Mutations in a minibinder against a phage regulatory CII family protein

The target is a phage regulatory CII family protein from Pseudomonadota, possibly a single domain of it.

Target sequence: MKPDQKRRWHAMHARRLIAACGGLDESAGVCRVQKSQLSDYQSPHVEAFMPADVMADLEAYAGEPIYSRALVGELPEAAPVCLTEEVCDVVESAADLQRQVRRALADGSITPAEREALQRSHADLLAELAQVGAELARGA

Starting binder sequence: DNYVKSLIIRSRGKGGGRPPLSFRLEFDKPVDLDLAKLIQEIIREMDDPKEIIDFIKDVLKDDGVDLNDDWDEFEAFIKEFKAQ

Co-folded model of the target and the binder:
């Protein structure tokens, strides 16, 4: 993950955790850092990362390991699941296209609405194949 | 290295015969794959459609990227997506 996206990723999960605690004011009351630092942690524009002890205090208050669970999900063994899901999307798009073609040709003609639906399914399949191709190139 | 011009957002379905929701998000210029995947994760992990839209707007604006799509249509899709 590129540094900008990594910063934004951490900001998103910090925001989720702070929201679960009731917002910035409530969160500041249960950990050692001030509201201004917490605001920085949840900003996608600021390179500031929530310390582990603050995370632990907020998660204990929220009653759920919101940020910690997300961190575990970023372990290297999670990447094969992402590729599998993308390939499953391709299979579903192809199945949709096959069904639409079969229905359209059952009466011997393609209506304008059926043509538009086929064109949309074709575009979706191309986009999903491109996503799979890009993911495979990352792994190389 | 890896850039995309569009991103398909699909519900993973609750099973059964109901068709999944999908939306093709079109960017006004190519975005890197990591940003596209971050957008998918924002949509999946955050709960509030308004906050989801605002967060995505913030990160796209930082990169000088806009959508070719109507933001109101995208927000309507997000509301439907989270209602599943």
């Amino acid at each position: 993950m590129k540094p900008d996206q990594k910063r934004r990723w951490h900001a998103m999960h910090a925001r989720r955790l702070i929201a679960a605690c009731g917002g910035l004011d409530e969160s500041a009351g249960v950990c050692r850092v001030q509201k201004s630092q917490l605001s920085d942690y949840q900003s996608p524009h600021v390179e500031a990362f929530m310390p582990a002890d603050v995370m632990a205090d907020l998660e204990a208050y929220a009653g759920e390991p919101i940020y910690s669970r997300a961190l575990v999900g970023e372990l290297p063994e999670a990447a094969p699941v992402c590729l599998t899901e993308e390939v499953c999307d391709v299979v579903e798009s192809a199945a949709d296209l096959q069904r639409q073609v079969r229905r359209a040709l059952a009466d011997g003609s393609i209506t304008p609405a059926e043509r538009e639906a086929l064109q949309r399914s074709h575009a979706d399949l191309l986009a999903e194949l491109a996503q799979v191709g890009a993911e495979l190139a990352r792994g190389a | 290295d890896n850039y995309v011009k569009s991103l398909i957002i699909r519900s993973r379905g609750k099973g059964g015969g109901r068709p999944p929701l999908s939306f093709r998000l079109e960017f006004d210029k190519p975005v890197d794959l990591d940003l596209a995947k971050l957008i998918q994760e924002i949509i999946r992990e955050m709960d509030d459609p308004k906050e989801i839209i605002d967060f995505i707007k913030d990160v796209l604006k930082d990169d000088g990227v806009d959508l070719n799509d109507d933001w109101d249509e995208f927000e309507a899709f997000i509301k439907e997506f989270k209602a599943q």

However plausible, all structures and binding effects described here are predictions, not measurements.

Trial 1. R24Y/D32Y is made in the starting binder, the initial reference. Binder Arg24, on strand 2, contacts target Ala123 and forms a salt bridge with target Asp124; binder loop residue Asp32 pairs with target Lys2. For R24Y/D32Y, predicted binding is much lower. The variant cannot be placed reliably on the target, perhaps because neutral tyrosines cannot replace either charge pair. The reference stands.

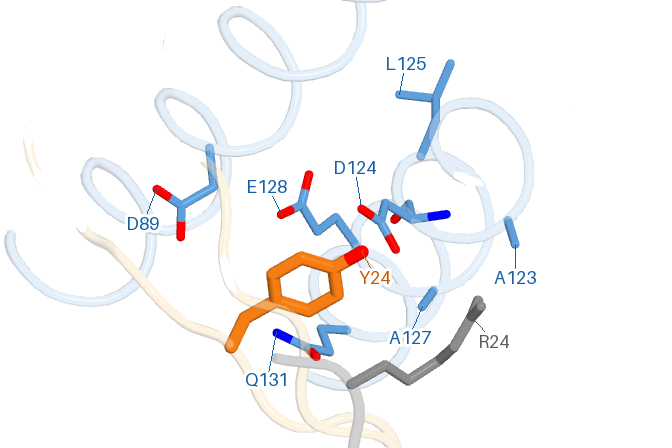
R24Y laid onto the earlier design's pose near target Ala123 and Asp124, with the old side chain gray, the new one orange and target residues blue. The close-ups each come from a single predicted structure, whose polar contacts are dashed; a bond that most other predictions lack is treated as absent in the text.

Trial 2. S22T/E41Q changes binder Ser22, on strand 2, which grazes target Asp124, and Glu41, in helix 1, which hydrogen-bonds to target Trp9 and His13 and lies against Met12, close to the like-charged Glu74. According to the structural model, S22T/E41Q increases binding. Thr22 has no lasting target contact, and Gln41 only brushes its neighbors. Relief of repulsion from target Glu74 may outweigh the lost hydrogen bonds, although neither mutation is tested alone. This variant becomes the reference.

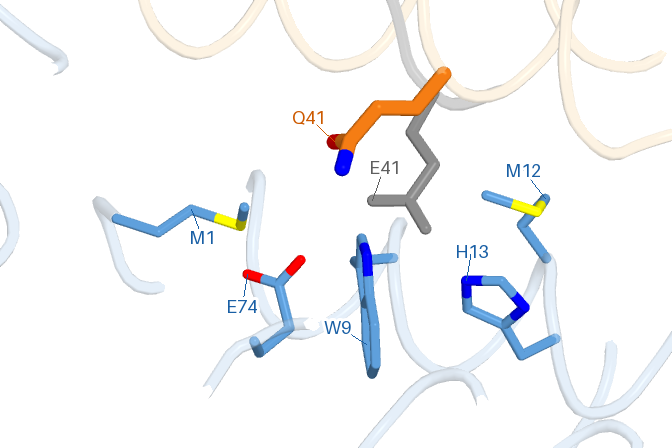
E41Q with target Trp9, Met12, His13 and Glu74.

Trial 3. L33E/V59I alters binder Leu33, in helix 1 against target Ala130 and Gln131, and Val59, in helix 2 against target Arg8 and Pro44. The predicted consequence is roughly preserved binding. Glu33 contacts target Ala134 instead, and Ile59 keeps Arg8, suggesting some tolerance at both sites. Neither mutation is retained.

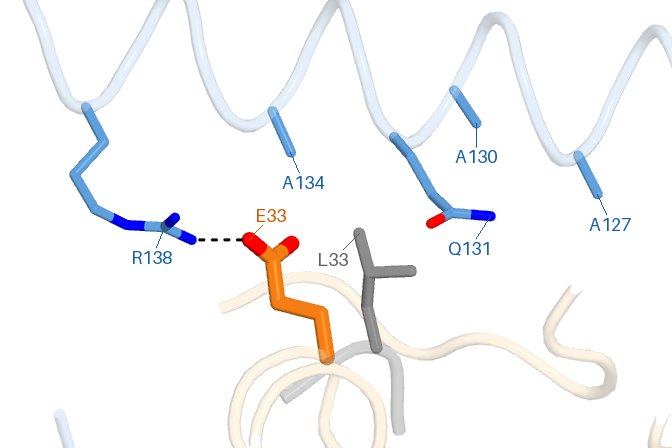
L33E with target Ala130, Gln131 and Ala134.

Trial 4. S6Y/L35H replaces binder Ser6, on strand 1, which hydrogen-bonds to target Asp124, and Leu35, in helix 1, which rests on target Gln5. The likely effect is that binding gets much weaker. No dependable complex emerges. Tyrosine may be too bulky for the serine's place, or histidine may pack less well than leucine. Both are discarded.

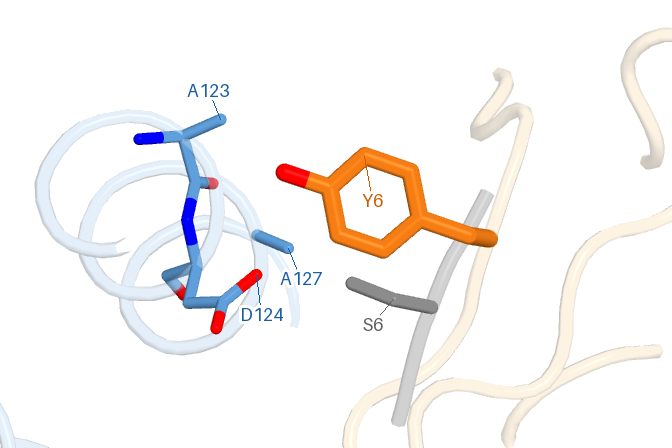
S6Y with target Ala123, Asp124 and Ala127.

Trial 5. Y3N/L35K changes binder loop residue Tyr3, in marginal contact with target Lys2, and Leu35, beside target Gln5. Introduced into the reference, the pair produces a large predicted loss in binding. The binding mode is unresolved. Lys35 would bring positive charge near target Arg8, but removal of leucine, shared with trial 4, could explain both results. The reference is unchanged.

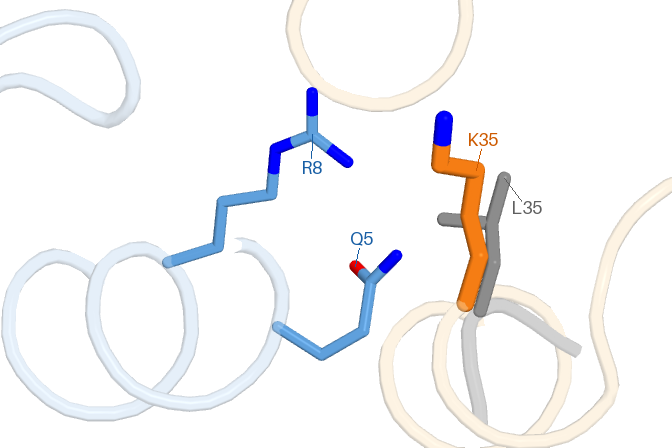
L35K laid onto the earlier design's pose near target Gln5 and Arg8.

Trial 6. K37M/L38Q alters neighbors in binder helix 1: Lys37 forms a salt bridge with target Glu135, and Leu38 lies against target Arg8 and Trp9. In the model, this pair sharply lowers affinity. The variant finds no well-defined position. Methionine removes a complementary charge and glutamine makes a hydrophobic contact polar, so either could be responsible. Neither is kept.

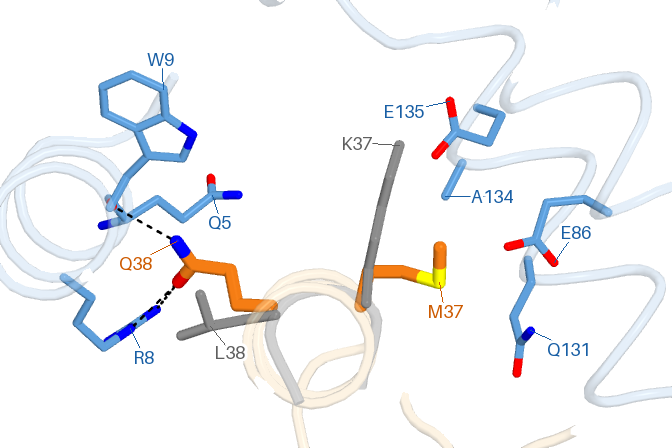
L38Q and K37M with target Arg8, Trp9 and Glu135.

Trial 7. Y3L/L38Q combines a change at binder Tyr3, which just reaches target Lys2, with the same replacement of Leu38, next to target Arg8 and Trp9. For Y3L/L38Q, predicted binding is far lower. Placement is again uncertain. With Lys37 intact this time, suspicion falls on the shared L38Q, though Tyr3 may also matter. The reference stays.

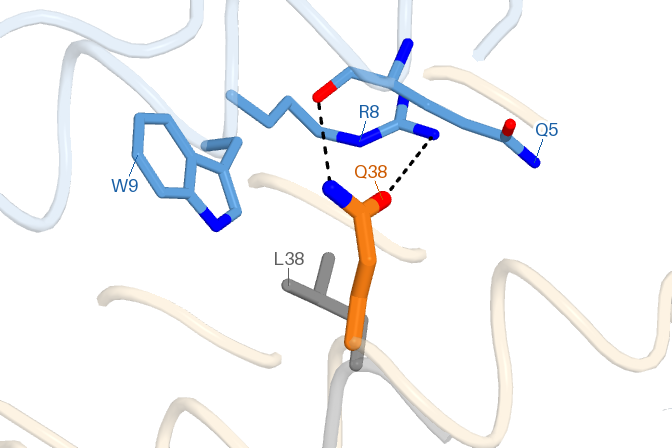
L38Q with target Gln5, Arg8 and Trp9.

Trial 8. I8T/F55M changes binder Ile8, on strand 1 against target Asp124, and Phe55, in helix 2, which nestles among target Ala11, Met12, Arg15 and Pro44. According to the structural model, I8T/F55M greatly decreases binding. No trustworthy arrangement is obtained. Flexible methionine may fill that site less well than a flat ring, and threonine could weaken the strand's packing. Both are dropped.

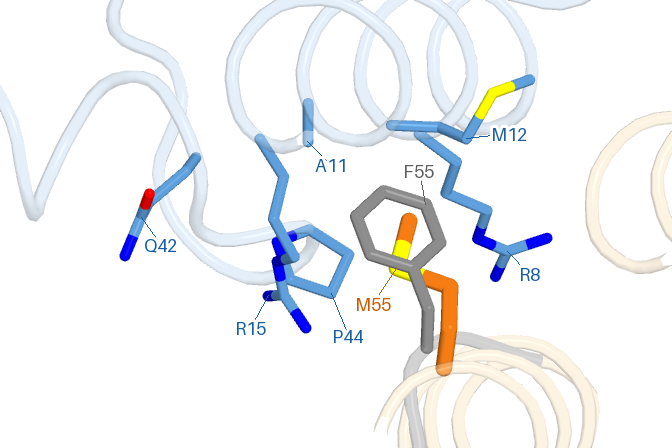
F55M with target Ala11, Met12, Arg15 and Pro44.

Trial 9. K37R/Q40K modifies binder helix 1, where Lys37 pairs with target Glu135 and Gln40 skims target Asp89 and Gln131. The predicted consequence is strengthened binding. Arg37 bridges target Glu74 and Glu135, despite lying against the like-charged Arg138. Lys40 forms salt bridges with target Glu86 and Asp89 and a hydrogen bond with Gln131. Long, basic side chains appear to suit this acidic patch, although their separate contributions are unknown. Both enter the reference.

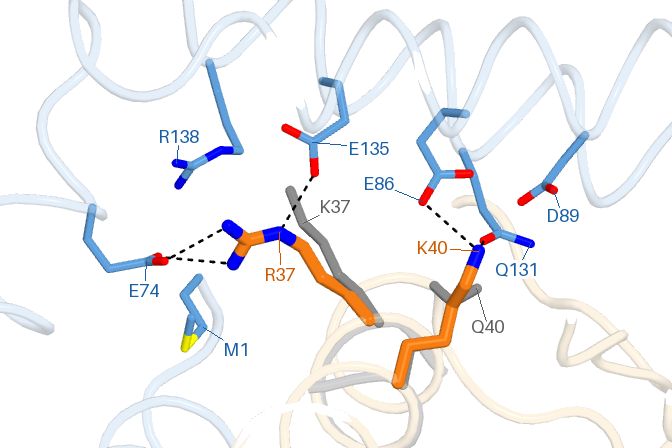
K37R and Q40K with target Glu74, Glu86, Asp89, Gln131, Glu135 and Arg138.

Trial 10. D58E/V59I enlarges two residues of binder helix 2: Asp58, against target His45, and Val59, against target Arg8. The likely effect is that binding gets neither stronger nor weaker. Glu58 adds a hydrogen bond to target His45 and Ile59 stays on Arg8, but binder Asp62 loses its salt bridge with that arginine. Gain and loss may cancel. The reference is retained.

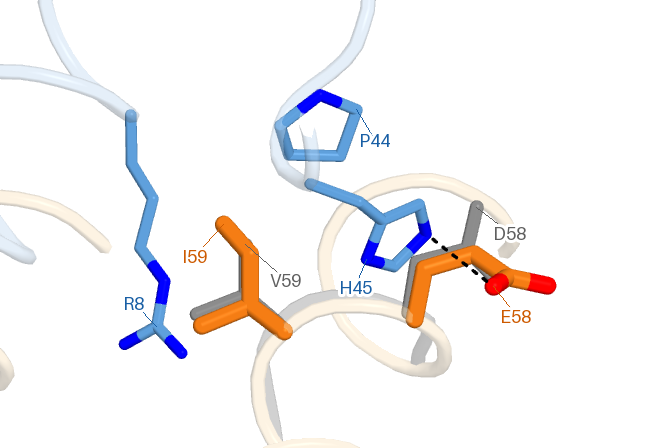
D58E and V59I with target Arg8, Pro44 and His45.

Trial 11. E45Q/D62R replaces two binder acids. Glu45, in helix 1, contacts target Met12 and His13 and holds Arg16 through a salt bridge and a backbone hydrogen bond; Asp62, in helix 2, pairs with target Arg8. Introduced into the reference, E45Q/D62R produces a predicted loss in binding. Gln45 still hydrogen-bonds to target Arg16 and Arg62 reaches target His45, but both salt bridges disappear. Added positive charge probably suits this arginine-rich helix poorly. Neither mutation is carried forward.

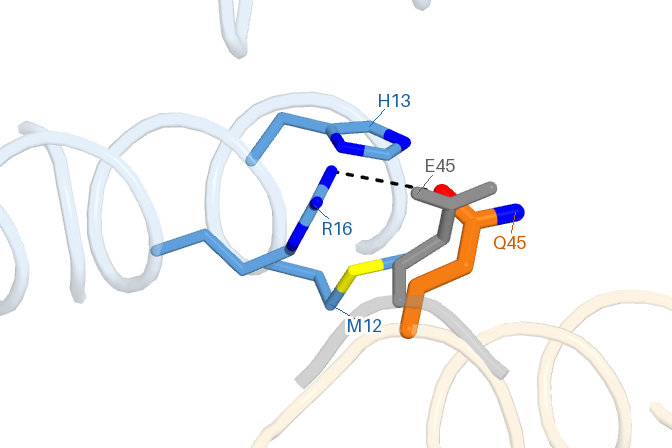
E45Q with target Met12, His13 and Arg16.

Trial 12. D1Q/F55Q changes binder Asp1, only lightly in touch with target Lys2, and Phe55, seated among target Ala11, Met12, Arg15 and Pro44. In the model, this pair strongly lowers affinity. Gln1 has no persistent partner, and Gln55 merely grazes target Arg8 and Arg15. Together with trial 8, this suggests that the aromatic ring is an anchor. The reference stands.

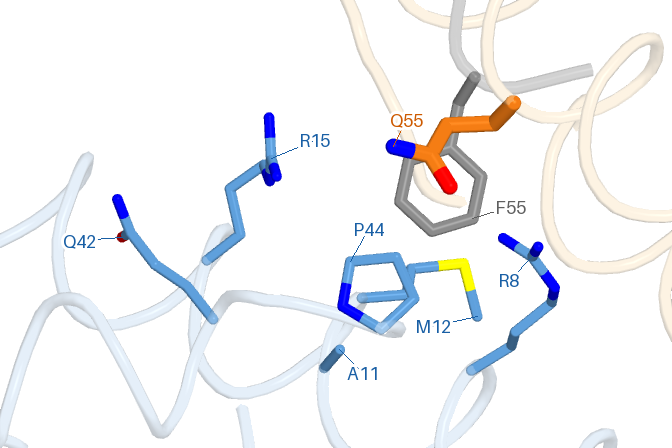
F55Q with target Arg8, Ala11, Met12, Arg15 and Pro44.

Trial 13. D34L/D63V alters binder Asp34, in helix 1, which contacts target Met1 and Gln5 and hydrogen-bonds to the Lys2 backbone, and Asp63, in helix 2, which pairs with target Arg8 near the like-charged Asp4. For D34L/D63V, predicted binding is much lower. Leu34 keeps only target Gln5, and Val63 scarcely reaches Arg8. The lost hydrogen bond and salt bridge probably outweigh any relief of repulsion. Both mutations are discarded.

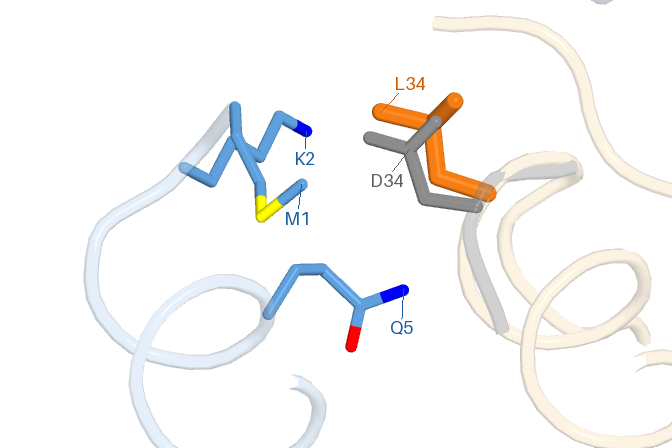
D34L with target Met1, Lys2 and Gln5.

Trial 14. L38G/K40H changes binder Leu38, against target Arg8 and Trp9, and Lys40, which engages target Glu86, Asp89 and Gln131. According to the structural model, L38G/K40H greatly decreases binding. The complex is too uncertain to assign contacts. Glycine removes the hydrophobic side chain and tends to destabilize helices, while the shorter, mostly neutral histidine is unlikely to maintain the salt bridges. The reference is unchanged.

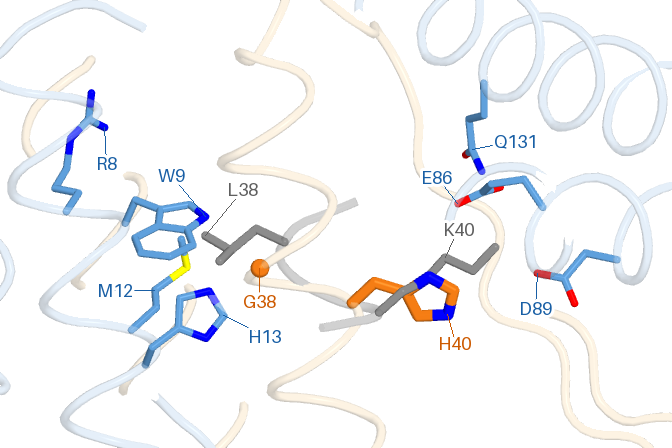
L38G and K40H with target Arg8, Trp9, Glu86, Asp89 and Gln131.

Trial 15. E45L/V59I replaces binder Glu45, which touches target Met12 and His13 and pairs with Arg16, and Val59, beside target Arg8. The predicted consequence is essentially preserved binding. Leu45 gives up the salt bridge but keeps packing and the backbone hydrogen bond with target Arg16, while Ile59 touches both Arg8 and Pro44 of the target. The charge at binder position 45 may be dispensable, or Ile59 may compensate. Neither is adopted.

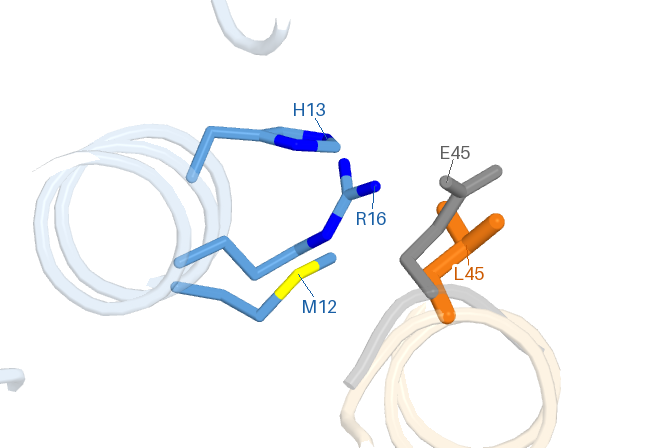
E45L with target Met12, His13 and Arg16.

Trial 16. V59I/D62E enlarges binder Val59, which lies against target Arg8, and Asp62, which forms a salt bridge with it. The likely effect is that binding gets stronger. Ile59 contacts target Arg8 and Pro44. Glu62 bridges target Arg7 and Arg8 and hydrogen-bonds to His45, which binder Asp58 no longer touches. Since V59I accompanies no net change in trials 3, 10 and 15, the longer reach of glutamate is the likelier cause, though D62E is not tested alone. Both join the reference.

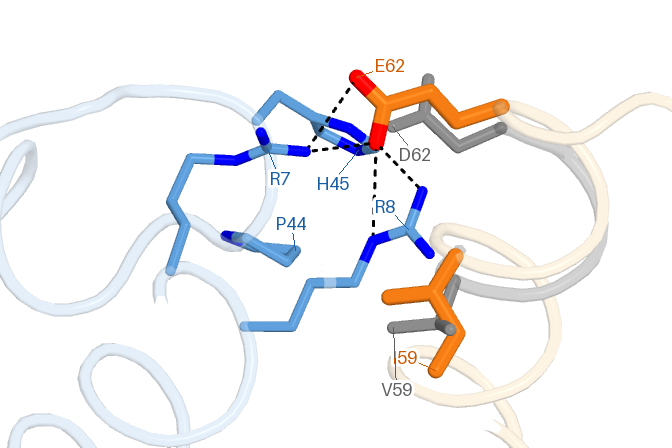
D62E and V59I with target Arg7, Arg8, Pro44 and His45.

Trial 17. Y3M/D34F changes binder Tyr3, now hydrogen-bonded to target Lys2, and Asp34, which bonds to that lysine's backbone and contacts target Met1 and Gln5. Introduced into the reference, the pair produces a predicted loss in binding. Met3 makes no consistent contact; Phe34 retains target Met1 and Gln5 but lacks the hydrogen bond. As in trial 13, packing alone seems a poor substitute for polar contact with the target's N-terminus. The reference stays.

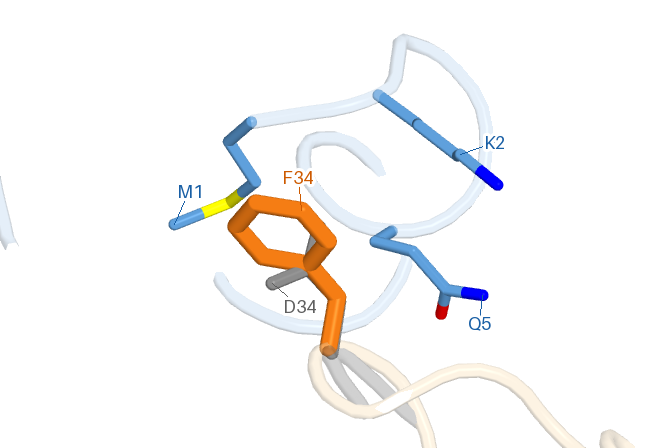
D34F with target Met1, Lys2 and Gln5.

Trial 18. L35S/D63L replaces binder Leu35, against target Gln5, and Asp63, paired with target Arg8 near Asp4. In the model, this pair sharply lowers affinity. Ser35 hydrogen-bonds to target Gln5, while Leu63 disengages. Loss of leucine packing would fit trials 4 and 5, and loss of the salt bridge would fit trial 13, so both may contribute. Neither mutation is kept.

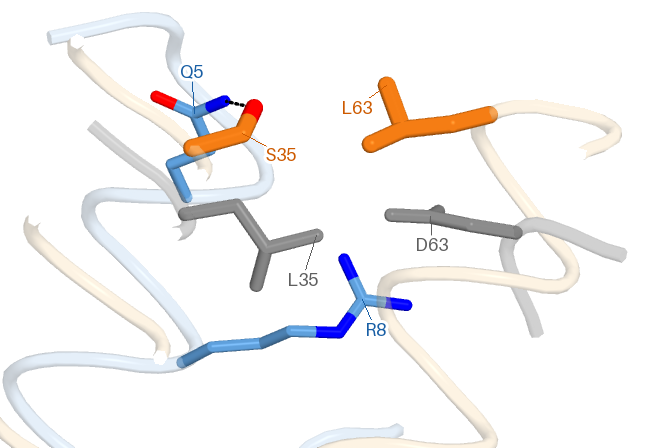
L35S and D63L with target Gln5 and Arg8.

Trial 19. E26K/E45I changes binder Glu26, on strand 2 at the fringe of target Arg120, and Glu45, which contacts target Met12, His13 and Arg16. For E26K/E45I, predicted binding is lower. Lys26 has no stable partner. Ile45 touches target His13 and Arg16 but loses both the salt bridge and the backbone hydrogen bond that Leu45 preserved. Its β-branched shape may suit the helix less well, or Lys26 may be repelled by target Arg120. Both are dropped.

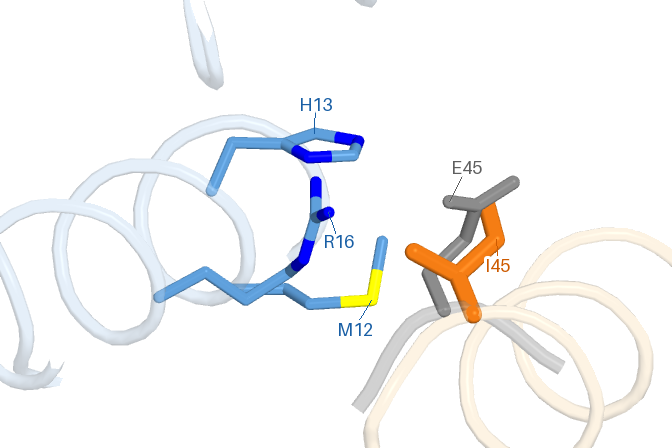
E45I with target Met12, His13 and Arg16.

The best design is the reference from trial 16, carrying S22T/K37R/Q40K/E41Q/V59I/D62E. It has a confidently modelled interface and is predicted to bind far better than the starting binder.

Final binder sequence: DNYVKSLIIRSRGKGGGRPPLTFRLEFDKPVDLDLARLIKQIIREMDDPKEIIDFIKDILKEDGVDLNDDWDEFEAFIKEFKAQ

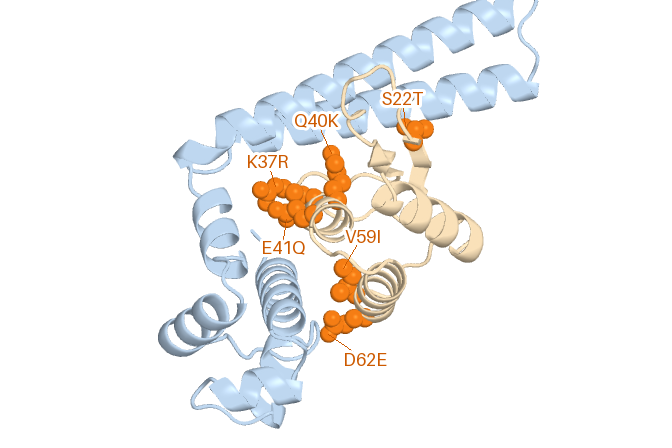
The whole final complex, with the target pale blue, the binder pale orange and the side chains that differ from the start shown as orange spheres.

The predictions favor a binder that matches two oppositely charged regions of this target, although the paired mutations leave individual contributions inferred. Toward the target's acidic patch of Glu74, Glu86, Asp89 and Glu135, they favor long, basic side chains at binder positions 37 and 40, with neutral glutamine at 41. Binder Arg10, Arg12 and Arg24 supply further salt bridges to target acids, though only Arg24 is varied. Toward target Arg7 and Arg8, the preference is for acids: glutamate at binder position 62 and aspartate at 63. Binder Asp34 provides a hydrogen bond to the backbone of target Lys2.

The favored hydrophobic anchors on the binder are Leu35 against target Gln5, Leu38 against target Arg8 and Trp9, and Phe55 among target Ala11, Met12, Arg15 and Pro44. Binder positions 33, 58 and 59 appear more permissive, and 45 may accept leucine. The predictions argue against making the anchors smaller or polar, placing hydrophobic side chains at binder position 34 or 63, reversing the charge at 62, or removing the positive charges that face the target's acids.